The target is a bacterial type II toxin-antitoxin system toxin of the RelE/ParE family.

Target sequence: MMDDQKRVTVAFYRTNLGREPVREWLKALDPADRKIVGDDLQTLEYGWPLGMPLCRAIRSHKGLWEVRSNLSSGRIARVLFCMVGGRMVLLHAFIKKTQKTPDHELNVAAKRMKGEKDD

Starting minibinder sequence: MSRKEEIFKDIREIFLKFFKKQTPKGLKQVIKDVDKFLKKYPEVKPKKKKFDLYERLLDRMLKEKMPVTEEQMENIIKAPERIANKALSQ

Co-folded model of the target and the binder:
């Protein structure tokens, strides 16, 4: 049997209180948009590393990456993640129409990334 | 040629054809060729979702006018290629 395993596996960042912000964010999406984001994440699971238009490195924060999903409304969902030992750890997610990721969103993800890599 | 080598050769040919001529018509041909490929090699059918996801990505790249790079194409076909390459090395 030929087994083309996933190259990386999605994992959810967990806060000290046990919450998983990106999982909660995904659950709040309409089902169609949840499927769009889920399919984009799964594409990366199979094909990592991949680049634009799906994914890019965040130049200002080494180790931070962004998945970009074109939602049904025309909005762009952005999921920030880092790689830890073959795991795509999903750190933070938000919706924006603009190309530039706001500094606040990057700061949230960067703080969470530091906690994942220090452990 | 082993069964695994035939599978690798056939799937690689499908995506390399698209890589050389990245057009909507070329993507329609990839979709048709993958359907034929899955019929020819039923053992690959459980990986249909993987091909669907990559066809969707290629469509997005065409619509956003971002050419598929050689690295991206190789990553799309790399897992079947890696398995076939190990078999060929024996």
């Amino acid at each position: 049997m030929m087994d083309d395993q996933k190259r990386v596996t999605v994992a959810f960042y967990r806060t000290n209180l046990g919450r998983e912000p990106v999982r909660e964010w995904l659950k709040a999406l309409d089902p169609a948009d949840r499927k769009i984001v889920g399919d984009d994440l799964q594409t990366l699971e199979y094909g990592w590393p991949l680049g634009m238009p799906l994914c890019r490195a965040i130049r200002s924060h080494k180790g931070l990456w962004e998945v970009r999903s074109n939602l049904s409304s025309g909005r762009i969902a952005r999921v920030l993640f880092c790689m830890v030992g073959g795991r795509m750890v999903l750190l933070h997610a938000f919706i924006k129409k603009t190309q530039k990721t706001p500094d606040h969103e990057l700061n949230v993800a960067a703080k969470r990334m530091k906690g994942e890599k220090d452990d | 040629m082993s069964r695994k080598e035939e599978i690798f050769k056939d799937i690689r040919e499908i995506f390399l054809k698209f890589f050389k001529k990245q057009t909507p018509k070329g993507l329609k041909q990839v979709i048709k060729d993958v359907d034929k490929f899955l019929k020819k090699y039923p053992e690959v059918k459980p990986k249909k979702k993987k091909f669907d996801l990559y066809e969707r990505l290629l469509d997005r790249m065409l619509k956003e006018k971002m050419p598929v790079t050689e690295e991206q194409m190789e990553n799309i076909i790399k897992a079947p290629e890696r398995i076939a390459n190990k078999a060929l090395s024996q």

All structures and changes in binding described here come from computation, and none has been observed in an experiment.

Does p.Ile7Gln+p.Leu53Pro leave the target bound more firmly than the starting binder, our working design, does?

Prediction: No, far less firmly. Binder Leu53, in helix 3, rests against Asp39, Gln42 and Tyr46 on a target helix, while Ile7, in helix 1, has no steady contact. The mutant has no reliable pose, perhaps because proline disrupts a contact-bearing helix. Like any mutant that falls behind, it is dropped and the working design stands.

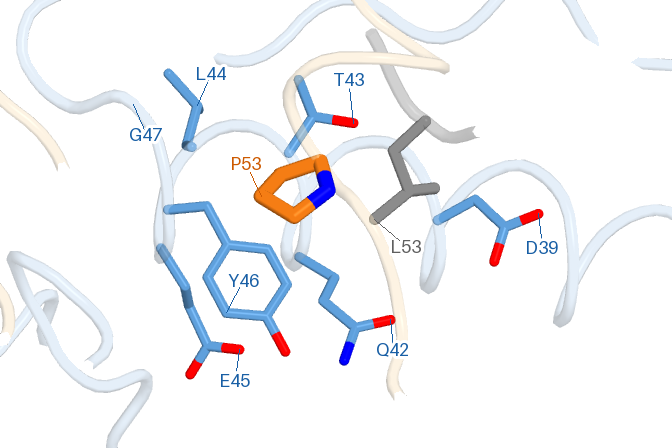
p.Leu53Pro laid onto the earlier pose, with the old side chain gray, the new one orange, and target residues, including Asp39, Gln42 and Tyr46, blue. Each close-up shows one of several predicted models, with close polar atoms joined by dashes; the discussion ignores those that don't recur across predictions.

Should we prioritize p.Leu57Gln+p.Glu64Gln when choosing which binders to make?

Prediction: No, binding falls steeply. In binder helix 3, Leu57 lies against target Leu54, and Glu64 leans on target Pro53 and hydrogen-bonds to target Asn70. The mutant finds no dependable placement. Making a greasy contact polar could be costly, as could removing the glutamate's charge.

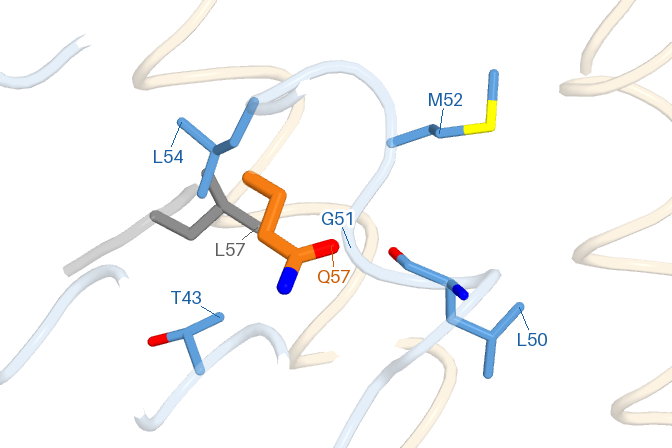
p.Leu57Gln with target Leu50, Met52 and Leu54.

In terms of binding, is p.Arg60Phe+p.Asn75His an improvement or a regression?

Prediction: A large regression, with no trustworthy pose. Binder Arg60, in helix 3, forms a salt bridge with target Asp40, lies on Pro53 and hydrogen-bonds to the backbones of Pro53 and Arg68. Phenylalanine's side chain can supply none of those polar bonds. Binder Asn75, in helix 4, also has a hydrogen bond at stake, to the backbone of target Pro49.

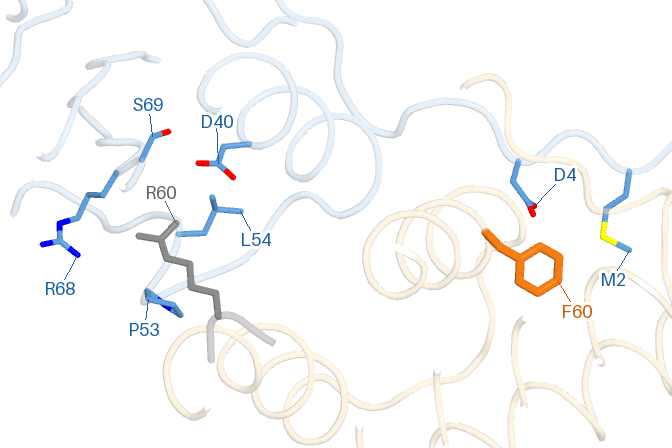
p.Arg60Phe laid onto the earlier pose, with target Asp40, Pro53 and Arg68.

Does p.Glu64Gln+p.Ala79Lys reduce the binder's affinity for the target?

Prediction: Yes, affinity seems to drop sharply, and the pose becomes uncertain. Glutamine keeps the length of binder Glu64 but may be a poorer partner for target Asn70. Binder Ala79, in helix 4, has no steady contact to lose, though lysine adds bulk and charge there.

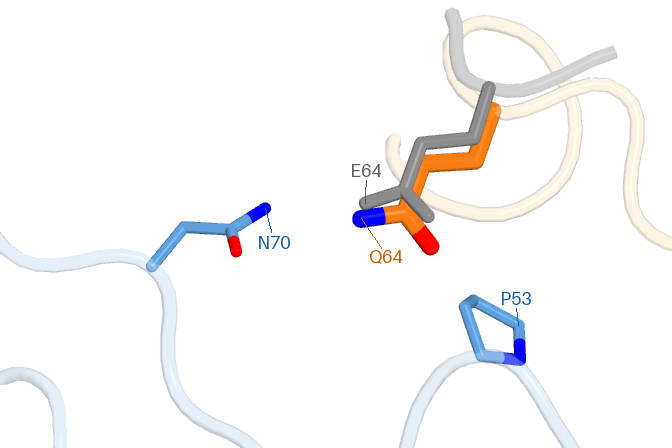
p.Glu64Gln laid onto the earlier pose, with target Pro53 and Asn70.

If we introduce p.Lys4Trp+p.Lys47Thr, should we expect the binder to improve?

Prediction: No, expect a steep decline. Neither binder lysine, one in helix 1 and one in a loop, steadily touches the target, yet the mutant cannot be placed with confidence. The contacts do not explain this.

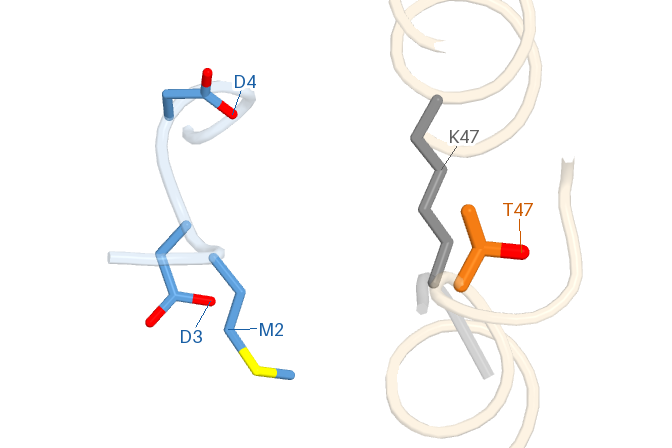
p.Lys47Thr with target Met2, Asp3 and Asp4.

How does binding shift, if at all, with p.Glu71Lys+p.Ala79Lys?

Prediction: It shifts far downward, without a settled pose. Binder Glu71 only grazes target Pro49, and Ala79 holds no steady contact. The added positive charge on helix 4, or crowding at position 79, may matter more than any lost contact.

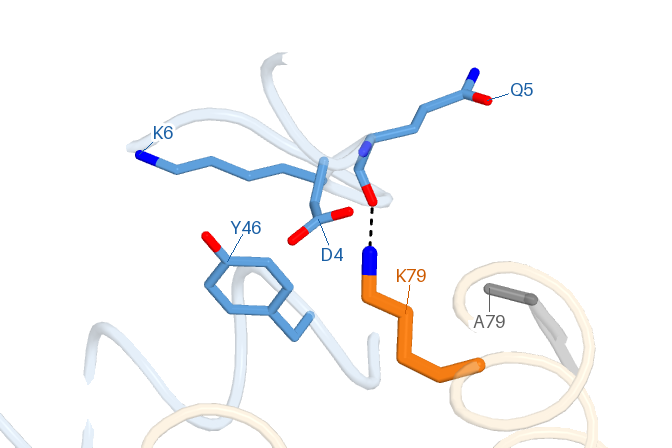
p.Ala79Lys with target Gln5, Lys6 and Tyr46.

Does p.Glu64Asp+p.Glu71Pro hold the target more firmly than the working design does?

Prediction: No, much less firmly, and no credible pose emerges. Aspartate keeps the charge of binder Glu64 but is shorter, so it may not reach target Asn70. Proline at binder position 71 could separately disturb helix 4 near target Pro49.

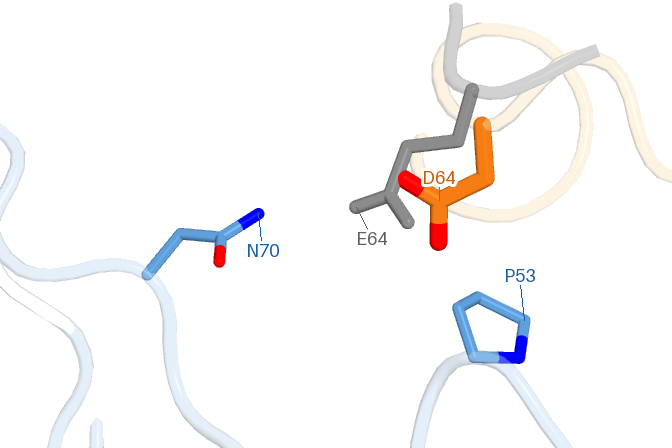
p.Glu64Asp laid onto the earlier pose, with target Pro53 and Asn70.

Does p.Leu53Ala+p.Ala79Arg deserve priority among binders to make?

Prediction: No, binding falls a long way. Alanine suits a helix but offers little of the surface that binder Leu53 lays against target Asp39, Gln42 and Tyr46. Arginine meanwhile puts a long, charged chain at binder position 79. Either could account for the unresolved pose.

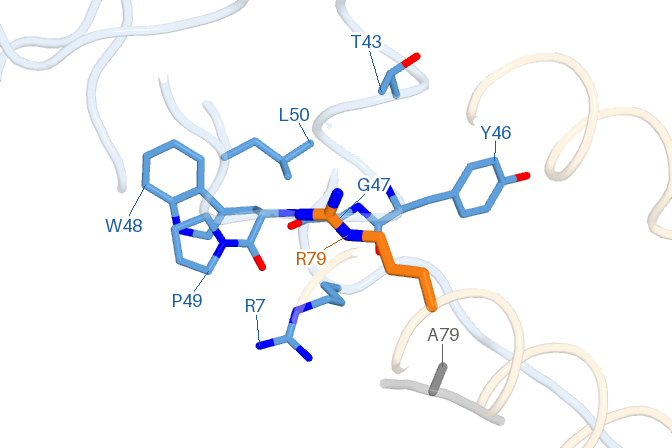
p.Ala79Arg laid onto the earlier pose, with target Arg7, Tyr46 and Gly47.

Is p.Arg60Asn+p.Gln72Leu a step forward or back for binding?

Prediction: A long step back, with no convincing placement. Asparagine lacks the charge and reach with which binder Arg60 pairs with target Asp40. In binder helix 4, leucine cannot reproduce the hydrogen bond from Gln72 to the backbone of target Met52. Both losses plausibly contribute.

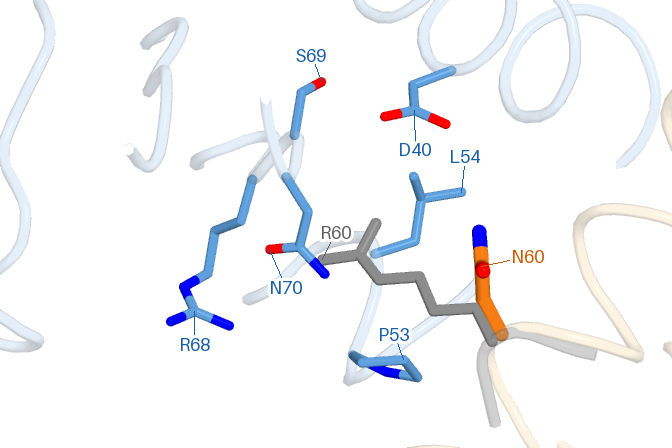
p.Arg60Asn laid onto the earlier pose, with target Asp40, Pro53 and Arg68.

Does p.Ile7Val+p.Ile83Val lower affinity?

Prediction: Yes, affinity seems to fall greatly. These binder isoleucines, in helices 1 and 4, have no steady target contact, and each loses just one carbon. The contacts offer no explanation, but losing a reliable pose to such mild mutations suggests that the starting arrangement is fragile.

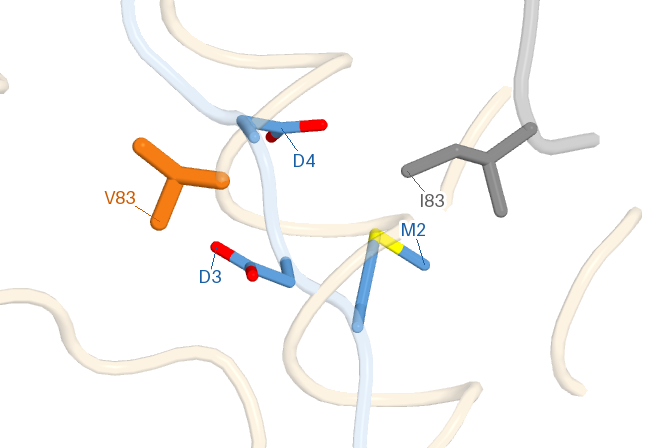
p.Ile83Val laid onto the earlier pose, with target Met2, Asp3 and Asp4.

Should we expect improvement from p.Leu53Tyr+p.Ala79Leu?

Prediction: No, expect a large decline and an undetermined pose. Tyrosine may fit target Asp39, Gln42 and Tyr46 less well than binder Leu53 does, as may proline and alanine. Leucine enlarges binder position 79 without charging it, so any difficulty there could be one of size.

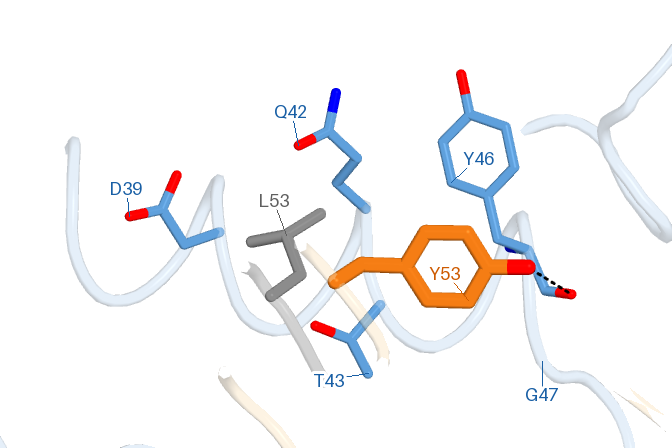
p.Leu53Tyr with target Asp39, Gln42 and Tyr46.

Which way, if any, does p.Lys50Phe+p.Arg60Gln move binding?

Prediction: Far downward, with no secure pose. Binder Lys50, in helix 3, lies along target Tyr46, where a rigid ring may fit less readily. Glutamine at binder position 60 can hydrogen-bond but, like phenylalanine and asparagine, cannot form a salt bridge with target Asp40. The starting binder remains the working design.

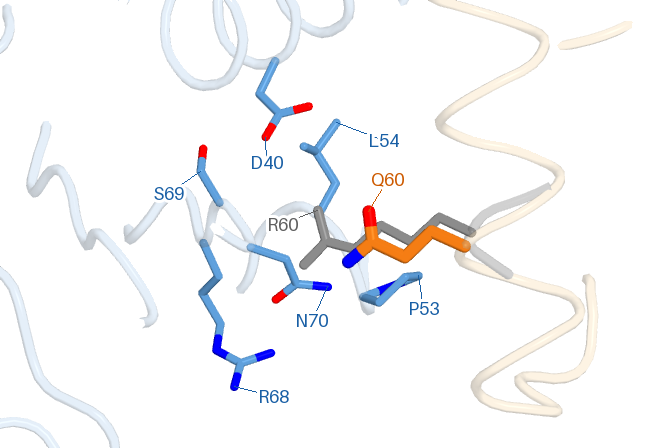
p.Arg60Gln laid onto the earlier pose, with target Asp40, Pro53 and Arg68.

Is the target bound more firmly with p.Met61Phe+p.Pro80Glu?

Prediction: No, less firmly. Binder Met61, in helix 3, rests on target Pro53, whereas Phe61 makes no steady contact. Position 80, in helix 4, has none before or after. The pose shifts, parting binder Lys50 and Tyr54 from target Tyr46, and binder Leu53 from target Gln42. Either mutation might cause the shift, and neither is kept.

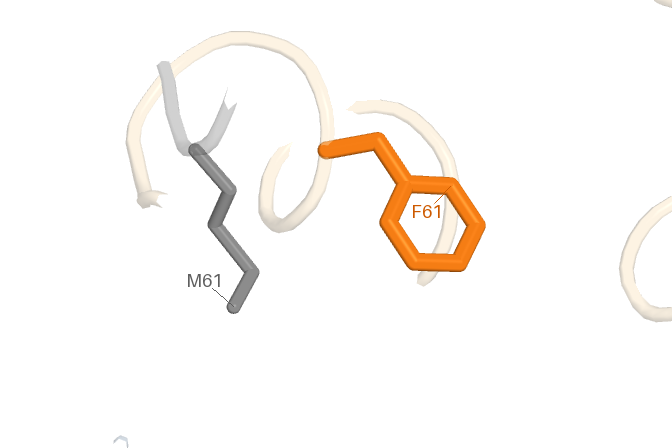
p.Met61Phe, with the old binder laid onto the new pose and no target residue close enough to draw.

Should p.Tyr54Phe+p.Asn85Leu be a priority to make?

Prediction: Yes, binding rises. Binder Tyr54, in helix 3, sits against target Thr43 and Tyr46 and hydrogen-bonds to the backbone of Gly47. Phe54 gives up that bond, keeps the packing and adds packing against Gly47, so the ring seems to matter more than its hydroxyl. Binder position 85, in helix 4, has no steady contact either way, though leucine may stabilize the helix. The credit cannot be divided, and both mutations enter the working design.

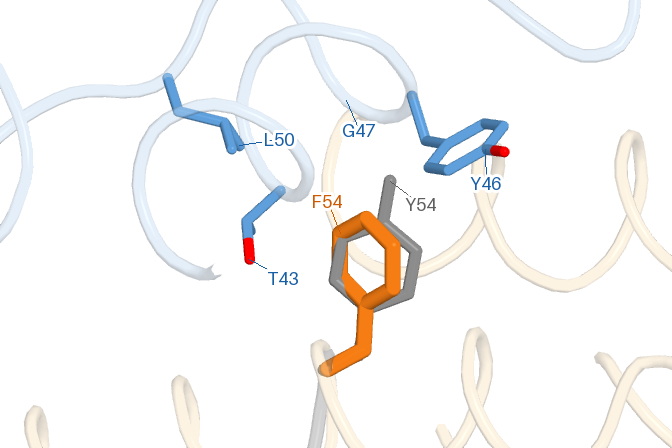
p.Tyr54Phe with target Thr43, Tyr46 and Gly47.

For binding, is p.Lys50His+p.Ala79Ile an improvement or a regression over this working design?

Prediction: A regression. Binder Lys50 now touches target Gln5 and Tyr46, and His50 trades Gln5 for Gln42. Binder Ala79 just brushes target Tyr46 and Gly47, while Ile79 presses on target Gly47 and Leu50. But binder Phe54 loses its hold on target Thr43, Tyr46 and Gly47. The larger isoleucine may displace the ring, although histidine could contribute. Both are dropped.

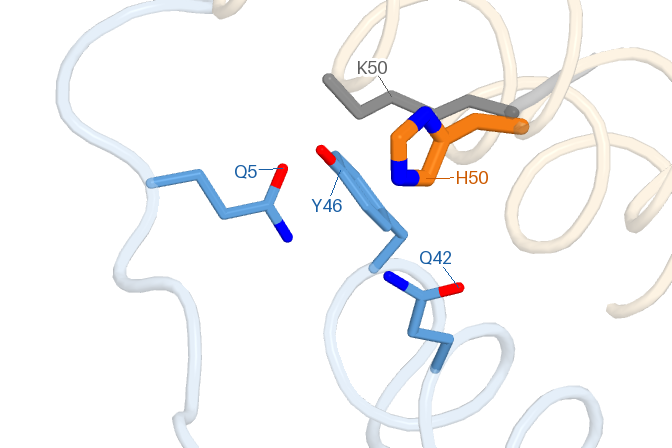
p.Lys50His with target Gln5, Gln42 and Tyr46.

Does p.Pro42Lys+p.Ala79Gly reduce affinity for the target?

Prediction: No, affinity seems to increase. Binder position 42, in a loop, has no steady contact before or after, and Gly79 only skims target Tyr46 and Gly47, as alanine does. The gain appears elsewhere, with binder Arg82 settling against target Gln5. Glycine may let helix 4 sit closer, which would fit the poorer results with lysine, arginine, leucine and isoleucine, but the loop mutation could also help. Both join the working design.

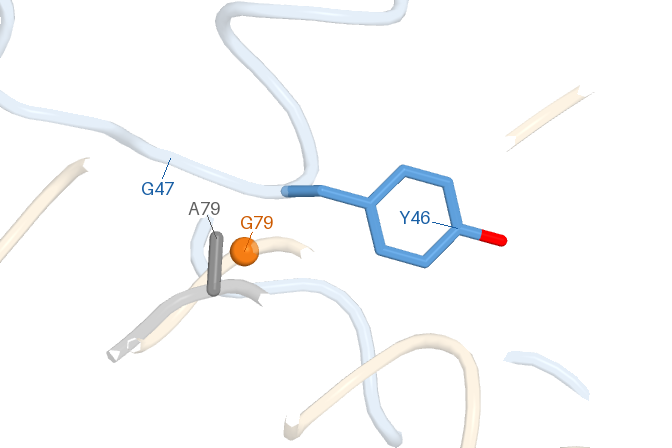
p.Ala79Gly with target Tyr46 and Gly47.

If we add p.Met61Phe+p.Lys86Leu, should we expect a better binder?

Prediction: No, expect a steep decline. This time binder Phe61 keeps methionine's contact with target Pro53. Binder Lys86, in helix 4, lies against target Asp3 and Gln5 and forms a salt bridge with Asp3, whereas Leu86 merely grazes Gln5. Also lost are binder Arg56's salt bridge with target Asp40 and binder Arg82's hydrogen bond to the backbone of target Tyr46. Removing the lysine's charge is a plausible cause, though Phe61 is not cleared. Neither mutation is kept.

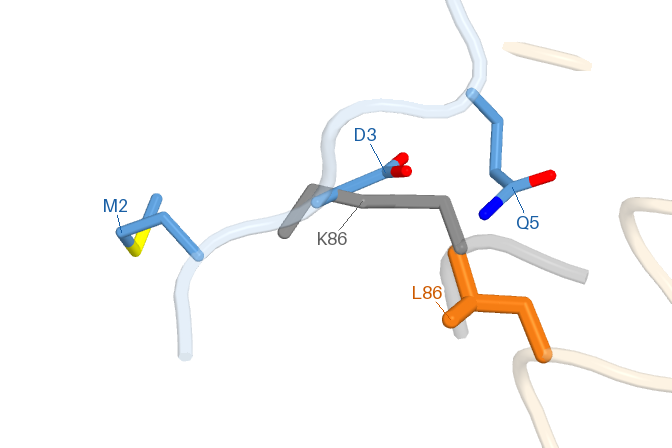
p.Lys86Leu with target Met2, Asp3 and Gln5.

The best design overall carries p.Pro42Lys+p.Tyr54Phe+p.Ala79Gly+p.Asn85Leu. It is predicted to bind far better than the starting binder, with a confidently modelled interface.

Final sequence: MSRKEEIFKDIREIFLKFFKKQTPKGLKQVIKDVDKFLKKYKEVKPKKKKFDLFERLLDRMLKEKMPVTEEQMENIIKGPERIALKALSQ

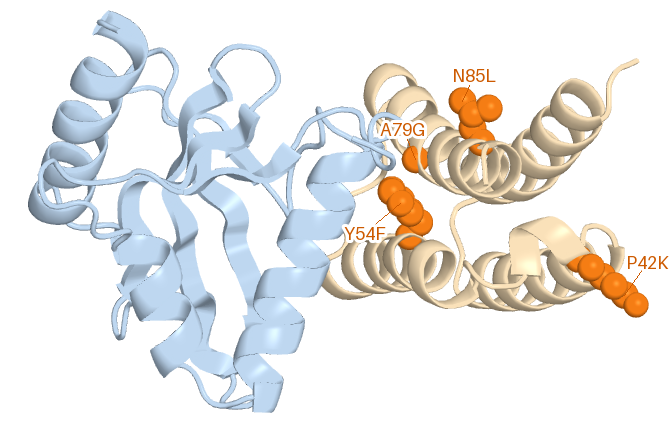
The final complex, with the target pale blue, the binder pale orange and the side chains that differ from the start as orange spheres.

So what does this target want? Every mutant pairs two mutations, so preferences at single positions are inferences. Against the target helix, the predictions favor binder Leu53 on Asp39 and Gln42, a flexible Lys50 on Tyr46, and the nonpolar ring of Phe54 over Thr43, Tyr46 and Gly47. Target Asp40 calls for long, positive side chains, supplied by binder Arg56 and Arg60. The target's Met52–Leu54 loop suits the aliphatic surfaces of binder Leu57, Met61 and Met66, while target Asn70 is matched by full-length Glu64.

Along binder helix 4, the predictions favor Asn75 bonding to the backbone of target Pro49, and glycine at position 79. Binder Arg82 and Ile83 meet target Tyr46, Arg82 and Leu85 meet target Gln5, and a positive Lys86 pairs with target Asp3.

The predictions disfavor bulk at binder position 79, rings at 50 or 61, proline in the contacting helices, loss of charge at 60 or 86, and replacement of Leu53, Leu57 or Glu64. They also advise against treating a residue as free to change just because it does not touch the target.